# Antibody Fv mutations against a MoaD/ThiS family protein from Shimia

Target sequence: MVDVTLWSSMRRFADGQETVSVAGNTVGEVLQNLVTSYPGLEPVIEDGASLAVNGEYAGDSLQMEIKEGDEVFLLQRVRGG

Starting Fv, with heavy and light chains each numbered sequentially: VH: EVQLQQSGAELVRPGALVKLSCKASGFTFRRSEVHWVKQRPEQGLELIGWIRPSTGKTIYDPKFQDKASITADTSSNTAYLQLSSLTSEDTAVYYCARRTVLLKDYWGQGTTLTVSS VL: DIKMTQSPSSMSASLGESVTITCKASRDIRKSLSWYQQKPWKSPKTLIYYSNRLMDGVPSRFSGSGSGQDYSLTISSLESDDTATYYCLQDYGDLVTFGSGTKLELK

In silico complex, binder last:
């Protein structure tokens, strides 16, 4: 299980929770499982939100590895890129 | 439901060069990969390669490394497939497909290429 | 490179039956598998992505399952409109690879 911290504007899609737990070993797997548990996140993720893992923004790098205990954030899309 | 519009059918001679286009509608081009897929008559689907338009990164199947060139123009939301040194083996329908970060695929309508001597 | 072994290559079935098509990957693909339907002279249509998620507008009688190396598509309550060729695709590696296809005909 991976703990994902949600940016404040996204918490309304997860019952106001700051942090949620989902399974996954890659950015892509975690994004899929976030949408499974919290369907309201799907449009946000498709519009450009992605994960930061231990301070590294994944962007479109779906195969970036995530290990249990990593610091993981779901961040809003950075314009331009 | 159609997010990708492909260029029209082509009839060309052996040895020629052709450039096929795939234009995105809905302006979601930046967060996706565009894949090019070949299907010869009554045969299966085979990947040619793909491009990530936001970075220009391309990957080719080795079978097409010396045959195909994939490019994209982000200002026009269009991806291109250029095929060179055409032979009868290149007669096929060519599809573009857009893959999102959630791995949803959206297919263009296909472009028929006929290489006739 | 990740090889996809799809079976069967063809099948016939009756209206109302259920059928299952399988794809086996040469290595663990972590549910990064999609299923497509293609009718003659038409582009492929995505049915299932991420092993078991139904694309919008696809009837629930289509279902996907599997993890690791072994994946299946089940079509229940077959209708005449289901006559098509079905393909799997893996996109875990840098190069996507397709299964060889399963041609389904209704009796």
């Amino acid at each position: 299980m991976v703990d994902v911290t949600l940016w404040s504007s996204m918490r309304r899609f997860a019952d106001g929770q700051e942090t949620v737990s989902v399974a996954g070993n890659t950015v892509g797997e975690v994004l899929q499982n976030l949408v499974t548990s919290y369907p309201g996140l799907e449009p946000v993720i498709e519009d450009g939100a992605s994960l930061a893992v231990n301070g590294e923004y994944a962007g479109d790098s779906l195969q970036m590895e995530i290990k249990e205990g990593d610091e993981v954030f779901l961040l809003q899309r950075v314009r331009g890129g | 439901e159609v997010q990708l519009q492909q260029s029209g059918a082509e009839l060309v001679r052996p040895g020629a060069l052709v450039k096929l286009s795939c234009k995105a509608s809905g302006f979601t081009f930046r967060r996706s990969e565009v894949h090019w897929v070949k299907q010869r008559p009554e045969q299966g689907l085979e990947l040619i390669g793909w491009i990530r338009p936001s970075t220009g990164k391309t990957i080719y199947d080795p079978k097409f490394q010396d045959k195909a060139s994939i490019t994209a123009d982000t200002s026009s939301n269009t991806a291109y497939l250029q095929l060179s040194s055409l032979t009868s083996e290149d007669t096929a329908v060519y599809y573009c497909a857009r893959r999102t970060v959630l791995l949803k695929d959206y297919w263009g309508q296909g472009t028929t290429l006929t290489v006739s001597s | 490179d990740i090889k996809m072994t799809q079976s069967p290559s063809s099948m016939s079935a009756s209206l109302g039956e259920s059928v299952t098509i399988t794809c086996k990957a040469s290595r663990d693909i972590r549910k990064s598998l999609s299923w497509y339907q293609q009718k003659p002279w038409k582009s492929p249509k995505t049915l299932i992505y991420y092993s078991n998620r139904l694309m919008d507008g696809v009837p629930s009688r289509f279902s996907g399952s599997g993890s690791g190396q072994d994946y299946s598509l089940t079509i229940s309550s077959l209708e005449s409109d289901d006559t098509a060729t079905y393909y799997c695709l893996q996109d875990y590696g840098d190069l996507v690879t397709f299964g060889s296809g399963t041609k389904l005909e209704l009796k």

All structures here are predicted, and each reported effect rests on a computed assessment of the interface, not a measurement.

## Trial 1: light V96S

Light V96S, in CDR-L3, is computed to be favorable. Neither valine nor the smaller, polar serine makes steady contact with the target. Elsewhere, heavy Arg31 replaces heavy Arg30 as the positive charge near target Arg77, which does not explain the gain. This variant becomes the incumbent, the best design so far.

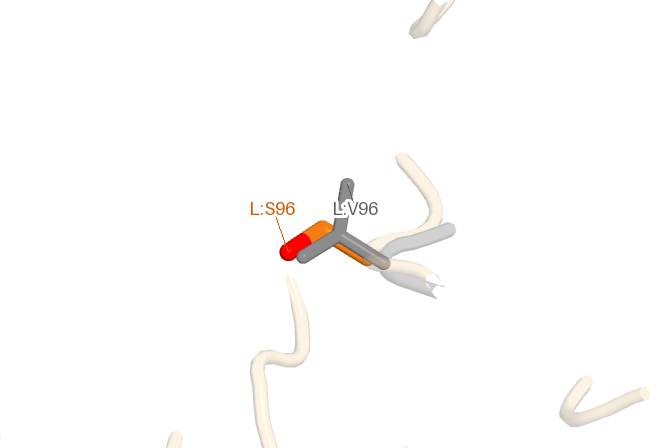
Light V96S, with no target residue close enough to draw; close-ups show old side chains in gray, new ones in orange and target residues in blue. Throughout, dashed lines are the polar contacts of just the one model drawn; the text counts only contacts that most of the models share.

## Trial 2: heavy V101F

Heavy V101F, in CDR-H3, is computed to be strongly unfavorable. The valine only grazes target Ile45, Asp60 and Leu62, and with phenylalanine the model cannot place the Fv reliably. The larger ring may not be accommodated in this design. The incumbent stays.

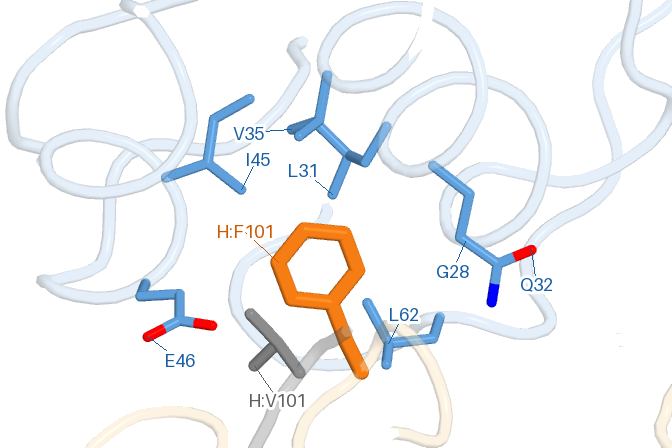
Heavy V101F with target Gly28, Leu31, Gln32, Val35, Ile45, Glu46 and Leu62.

## Trial 3: light R30Y

For light R30Y, in CDR-L1, the computed effect is unfavorable. The arginine lies against target Asn25 and Glu29 and forms a salt bridge with the latter. The variant has no dependable pose, possibly because neutral tyrosine cannot pair with that charge. The mutation is dropped.

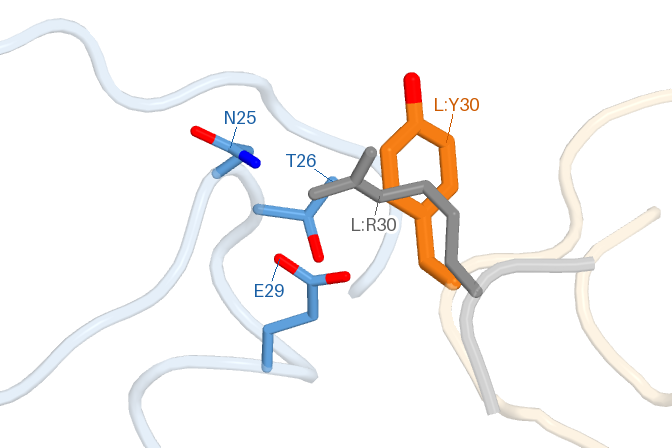
Light R30Y with target Asn25, Thr26 and Glu29.

## Trial 4: heavy V101F and light S32M

Together, heavy V101F and light S32M are computed to be strongly unfavorable. Light Ser32, in CDR-L1, has no steady target contact, heavy Val101 makes only glancing ones, and the variant's placement is uncertain. Since V101F alone also fares badly on this incumbent, the trial says little about methionine. Neither is kept.

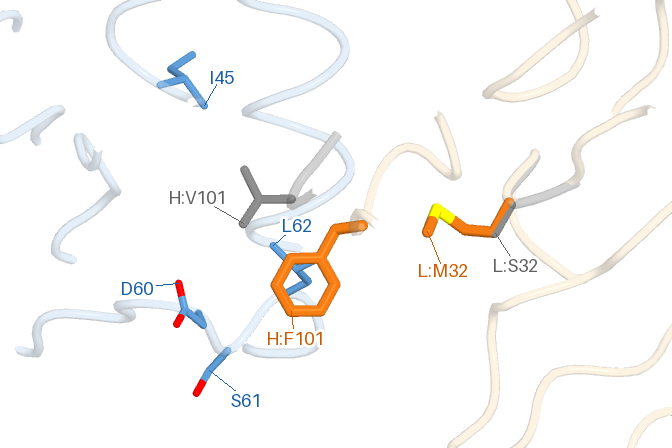
Heavy V101F and light S32M laid onto the earlier design's pose, with target Ile45, Asp60, Ser61 and Leu62.

## Trial 5: heavy K104H

Heavy K104H, in CDR-H3, is computed to be highly unfavorable. The lysine forms a salt bridge with Glu42 on a target helix. Histidine is shorter and mostly uncharged at neutral pH, which may be why no reliable pose emerges. The lysine stays.

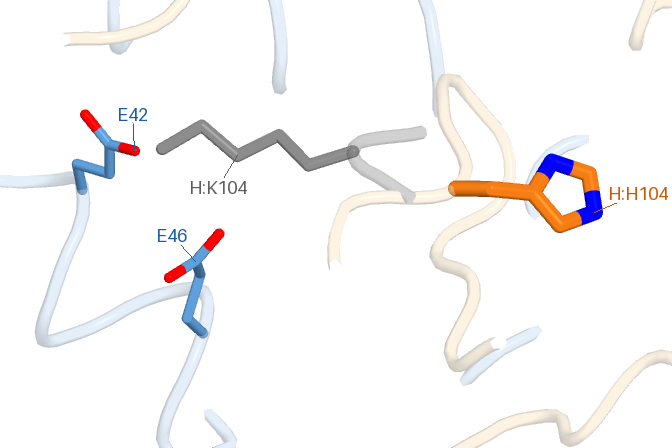
Heavy K104H laid onto the earlier design's pose, with target Glu42 and Glu46.

## Trial 6: heavy F27A and L103W

Pairing heavy F27A with heavy L103W gives a strongly unfavorable computed result. Heavy Phe27, in CDR-H1, has no steady target contact, while heavy Leu103, in CDR-H3, brushes target Gln32 and Leu62. The variant cannot be placed with confidence. Alanine might undermine its loop, or tryptophan might crowd the interface. Both are discarded.

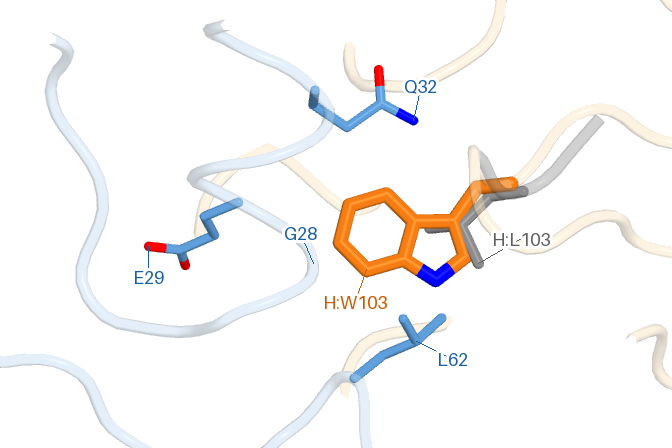
Heavy L103W with target Gly28, Glu29, Gln32 and Leu62.

## Trial 7: heavy F29Y and light D91S

Heavy F29Y with light D91S is computed to be favorable. Neither position, in CDR-H1 and CDR-L3 respectively, contacts the target steadily before or after, but heavy Val101 now packs against target Leu62. Removing a negative charge could suit this acidic target surface, or the loops may settle differently; neither mutation can be credited alone. Both enter the incumbent.

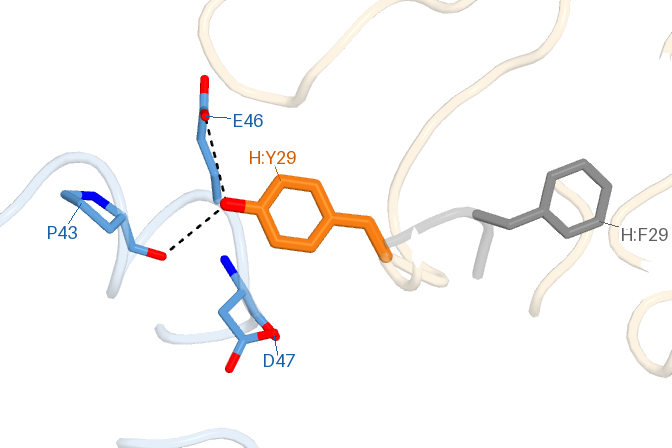
Heavy F29Y, with the old binder laid onto the new pose, and target Pro43, Glu46 and Asp47.

## Trial 8: heavy L102Q and light Y49E

The combination of heavy L102Q and light Y49E is computed to be strongly unfavorable. Heavy Leu102, in CDR-H3, nestles among target Leu31, Gln32, Val35, Glu42 and Glu46, and its backbone hydrogen bonds to Gln32. Light Tyr49, in the framework, skims target Gln32 and Glu42.

The variant yields no trustworthy pose. Polar glutamine may suit the partly hydrophobic site poorly, and the new glutamate could repel target Glu42. The incumbent is unchanged.

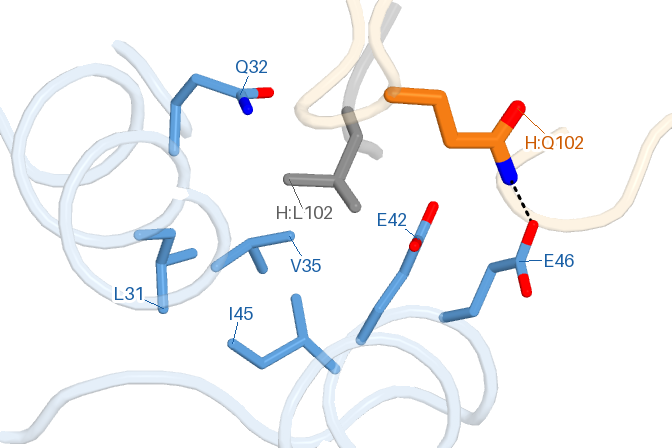
Heavy L102Q with target Leu31, Gln32, Val35, Glu42, Ile45 and Glu46.

## Trial 9: heavy S54E and L102P

Heavy S54E plus heavy L102P is computed to be highly unfavorable, and the pose is unresolved. Heavy Ser54, in CDR-H2, sits at the edge of target Asp60, so glutamate could bring like charges together. Proline lacks leucine's reach and a backbone NH, threatening both packing and hydrogen bonding. Either mutation could be responsible, and neither is retained.

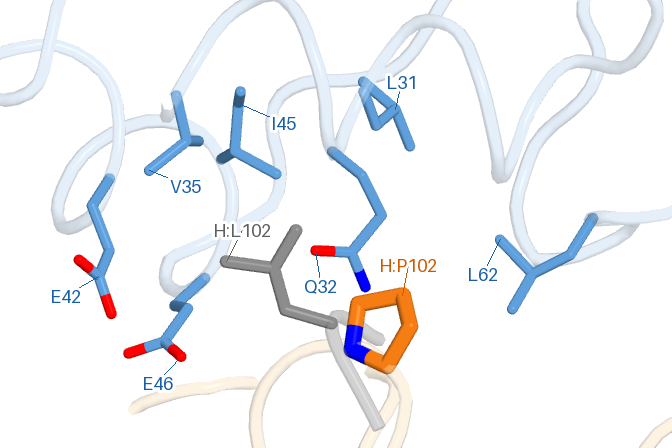
Heavy L102P laid onto the earlier design's pose, with target Leu31, Gln32, Val35, Glu42, Ile45, Glu46 and Leu62.

## Trial 10: heavy V101F

On the present incumbent, heavy V101F is computed to be favorable. Valine packs only against target Leu62, whereas phenylalanine spans Ile45, Asp60 and Leu62. Target Glu46 gains hydrogen bonds from heavy Thr100 and the backbones of heavy Phe101 and Leu102. Heavy Arg30 comes to rest on target Arg77, while light Arg30 loses its salt bridge to target Glu29.

The ring appears to fill space that valine leaves open. This background differs from that of trial 2 only by heavy F29Y and light D91S, so one or both may let it fit. The mutation is carried forward.

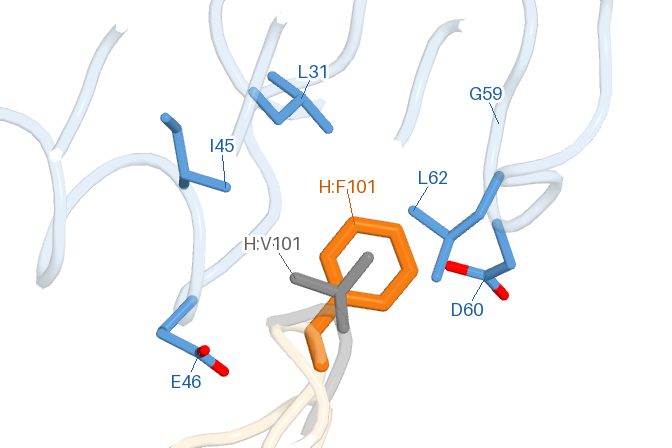
Heavy V101F with target Leu31, Ile45, Glu46, Gly59, Asp60 and Leu62.

## Trial 11: heavy R31N and R52N

Heavy R31N and R52N together are computed to be strongly unfavorable. Both arginines, in CDR-H1 and CDR-H2 respectively, form salt bridges with target Asp60. Heavy Arg31 also hydrogen bonds to target Ser50 and the backbones of Ile45, Glu46, Ala49 and Gly59, and lies against Glu46 and Gly48.

The variant has no reliable placement. Short, neutral asparagines probably cannot sustain this network, though the two losses cannot be separated. Both arginines remain.

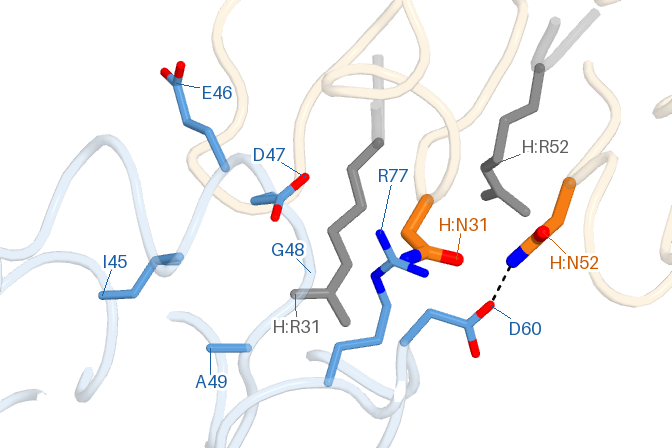
Heavy R31N and R52N with target Ile45, Glu46, Asp47, Gly48, Ala49, Asp60 and Arg77.

## Trial 12: light S32M and Y92F

Light S32M with light Y92F is computed to be favorable. Where serine just reaches target Gln63, methionine packs against target Leu62, a good match for a flexible nonpolar side chain. In CDR-L3, phenylalanine keeps tyrosine's packing on target Gln63 and adds a hydrogen bond through its backbone. Light Tyr50 also gains packing on target Gly28. The gain belongs to the pair, and both join the incumbent.

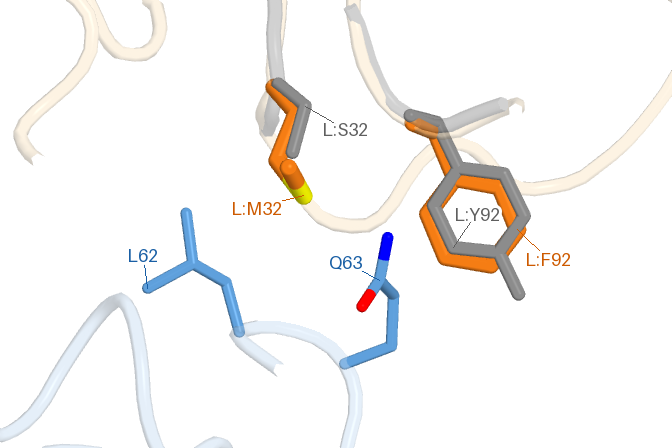
Light Y92F and S32M with target Leu62 and Gln63.

## Trial 13: heavy L102G

The computed effect of heavy L102G is strongly unfavorable. Glycine keeps the backbone hydrogen bonds to target Gln32 and Glu46 but gives up all of leucine's packing, on Leu31, Gln32, Val35, Glu42, Ile45 and Glu46. Light Tyr50 also loses its hydrogen bond to target Thr26. Backbone bonding alone seems insufficient here, and leucine stays.

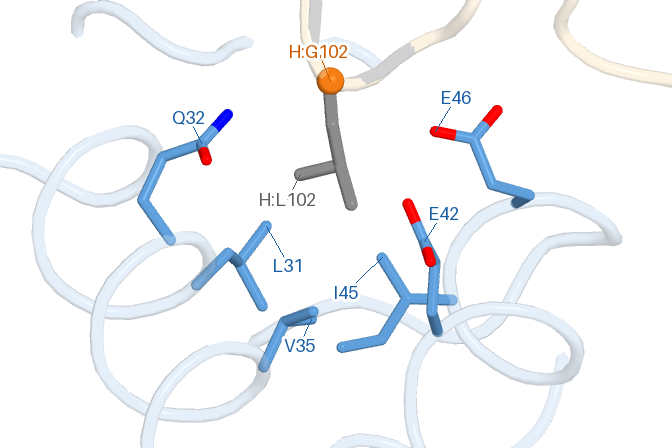
Heavy L102G with target Leu31, Gln32, Val35, Glu42, Ile45 and Glu46.

## Trial 14: light Y50T and R53N

In CDR-L2, light Y50T with light R53N is computed to be highly unfavorable. The tyrosine covers target Gly28, Glu29 and Gln32 and hydrogen bonds to Thr26 and the Glu29 backbone; threonine merely grazes Gln32. Asparagine still packs on Gln32 but lacks arginine's hydrogen bonds to target Asn33 and Thr36.

Heavy Arg31 and Leu102 also lose some contacts, suggesting that shortening these side chains loosens the wider interface. The incumbent stands.

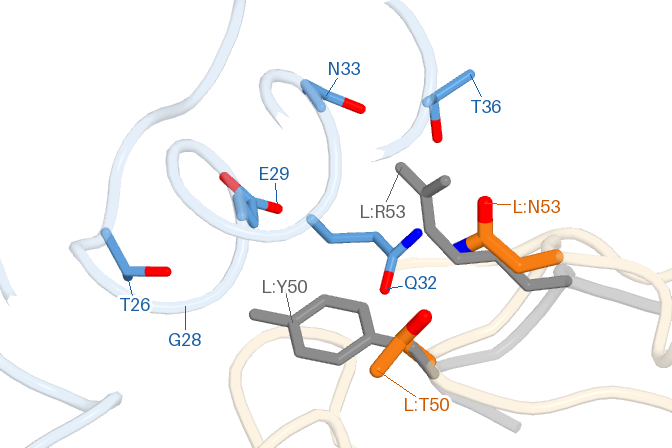
Light Y50T and R53N with target Thr26, Gly28, Glu29, Gln32, Asn33 and Thr36.

## Trial 15: heavy K104H and light F92Q

Combining heavy K104H with light F92Q is computed to be strongly unfavorable. Histidine makes only marginal contact with target Glu42, and the salt bridge is gone. Glutamine preserves phenylalanine's packing and backbone hydrogen bond with target Gln63, whose backbone gains a bond from light Arg30. Given trial 5, the lost charge is the likelier cause, although glutamine may contribute. Neither is adopted.

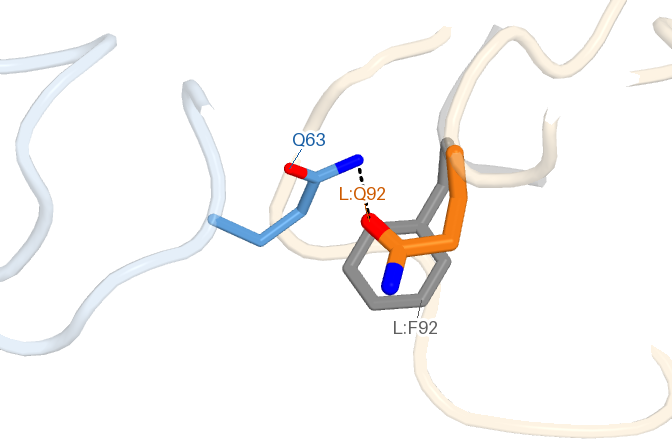
Light F92Q with target Gln63.

## Trial 16: heavy L102H

Heavy L102H is computed to be strongly unfavorable. Histidine keeps both backbone hydrogen bonds and adds another bond to target Glu46, but no longer packs on target Leu31 or Glu42. Heavy Thr100 loses its bond to Glu46, while light Arg30 gains one to the target's Gln63 backbone. The new polar contacts apparently cannot replace leucine's nonpolar fit, so the incumbent is retained.

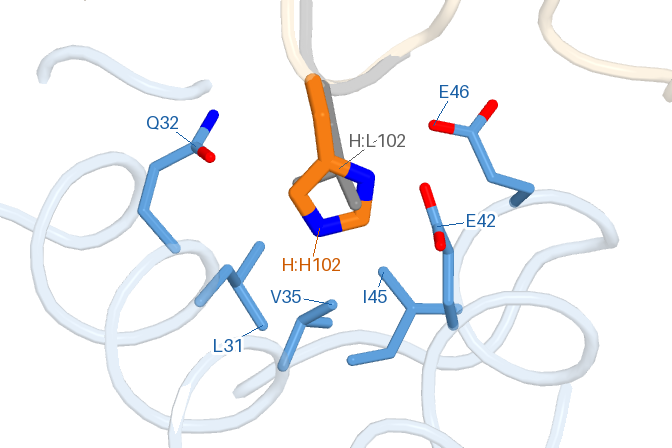
Heavy L102H with target Leu31, Gln32, Val35, Glu42, Ile45 and Glu46.

## The final design

The best design comes from trial 12 and carries heavy F29Y and V101F with light S32M, D91S, Y92F and V96S. It is computed to be far more favorable than the start, with a confidently predicted interface.

Final sequence: VH: EVQLQQSGAELVRPGALVKLSCKASGFTYRRSEVHWVKQRPEQGLELIGWIRPSTGKTIYDPKFQDKASITADTSSNTAYLQLSSLTSEDTAVYYCARRTFLLKDYWGQGTTLTVSS VL: DIKMTQSPSSMSASLGESVTITCKASRDIRKMLSWYQQKPWKSPKTLIYYSNRLMDGVPSRFSGSGSGQDYSLTISSLESDDTATYYCLQSFGDLSTFGSGTKLELK

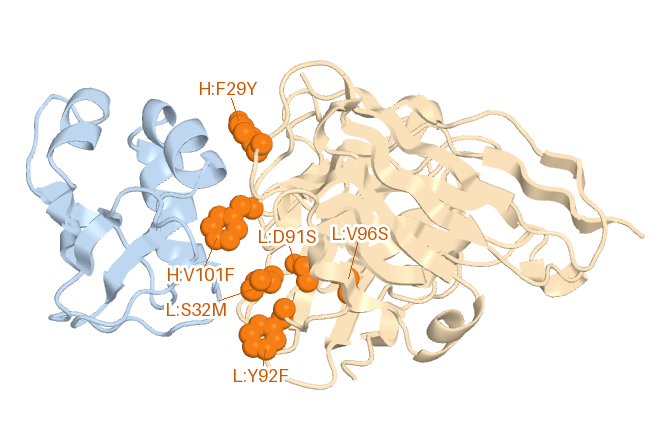
The final complex, with the target in pale blue, the binder in pale orange and side chains that differ from the start as orange spheres.

## What the predictions favor against this target

The predictions favor a nonpolar center. Heavy Leu102 fits between the target's helical segments against Leu31, Val35 and Ile45, while heavy Phe101, heavy Leu103 and light Met32 gather around target Leu62. The ring at heavy 101 helps only once heavy Tyr29 and light Ser91 are present.

Around this center, they favor long, positive side chains facing the target's acids: heavy Arg31 and Arg52 at Asp60, heavy Lys104 at Glu42, light Lys31 at Glu29 and light Arg30 at Glu65. Aromatic light Tyr50 and the far-reaching light Arg53 hold the helix around target Gln32, and light Phe92 rests on target Gln63.

The modelled results argue against small or polar residues at heavy 102, removing the positive charges that form these salt bridges, and shortening light Tyr50 and Arg53 together. Adding glutamate near target Glu42 or Asp60 also looks risky, although those mutations appear only alongside changes to heavy Leu102.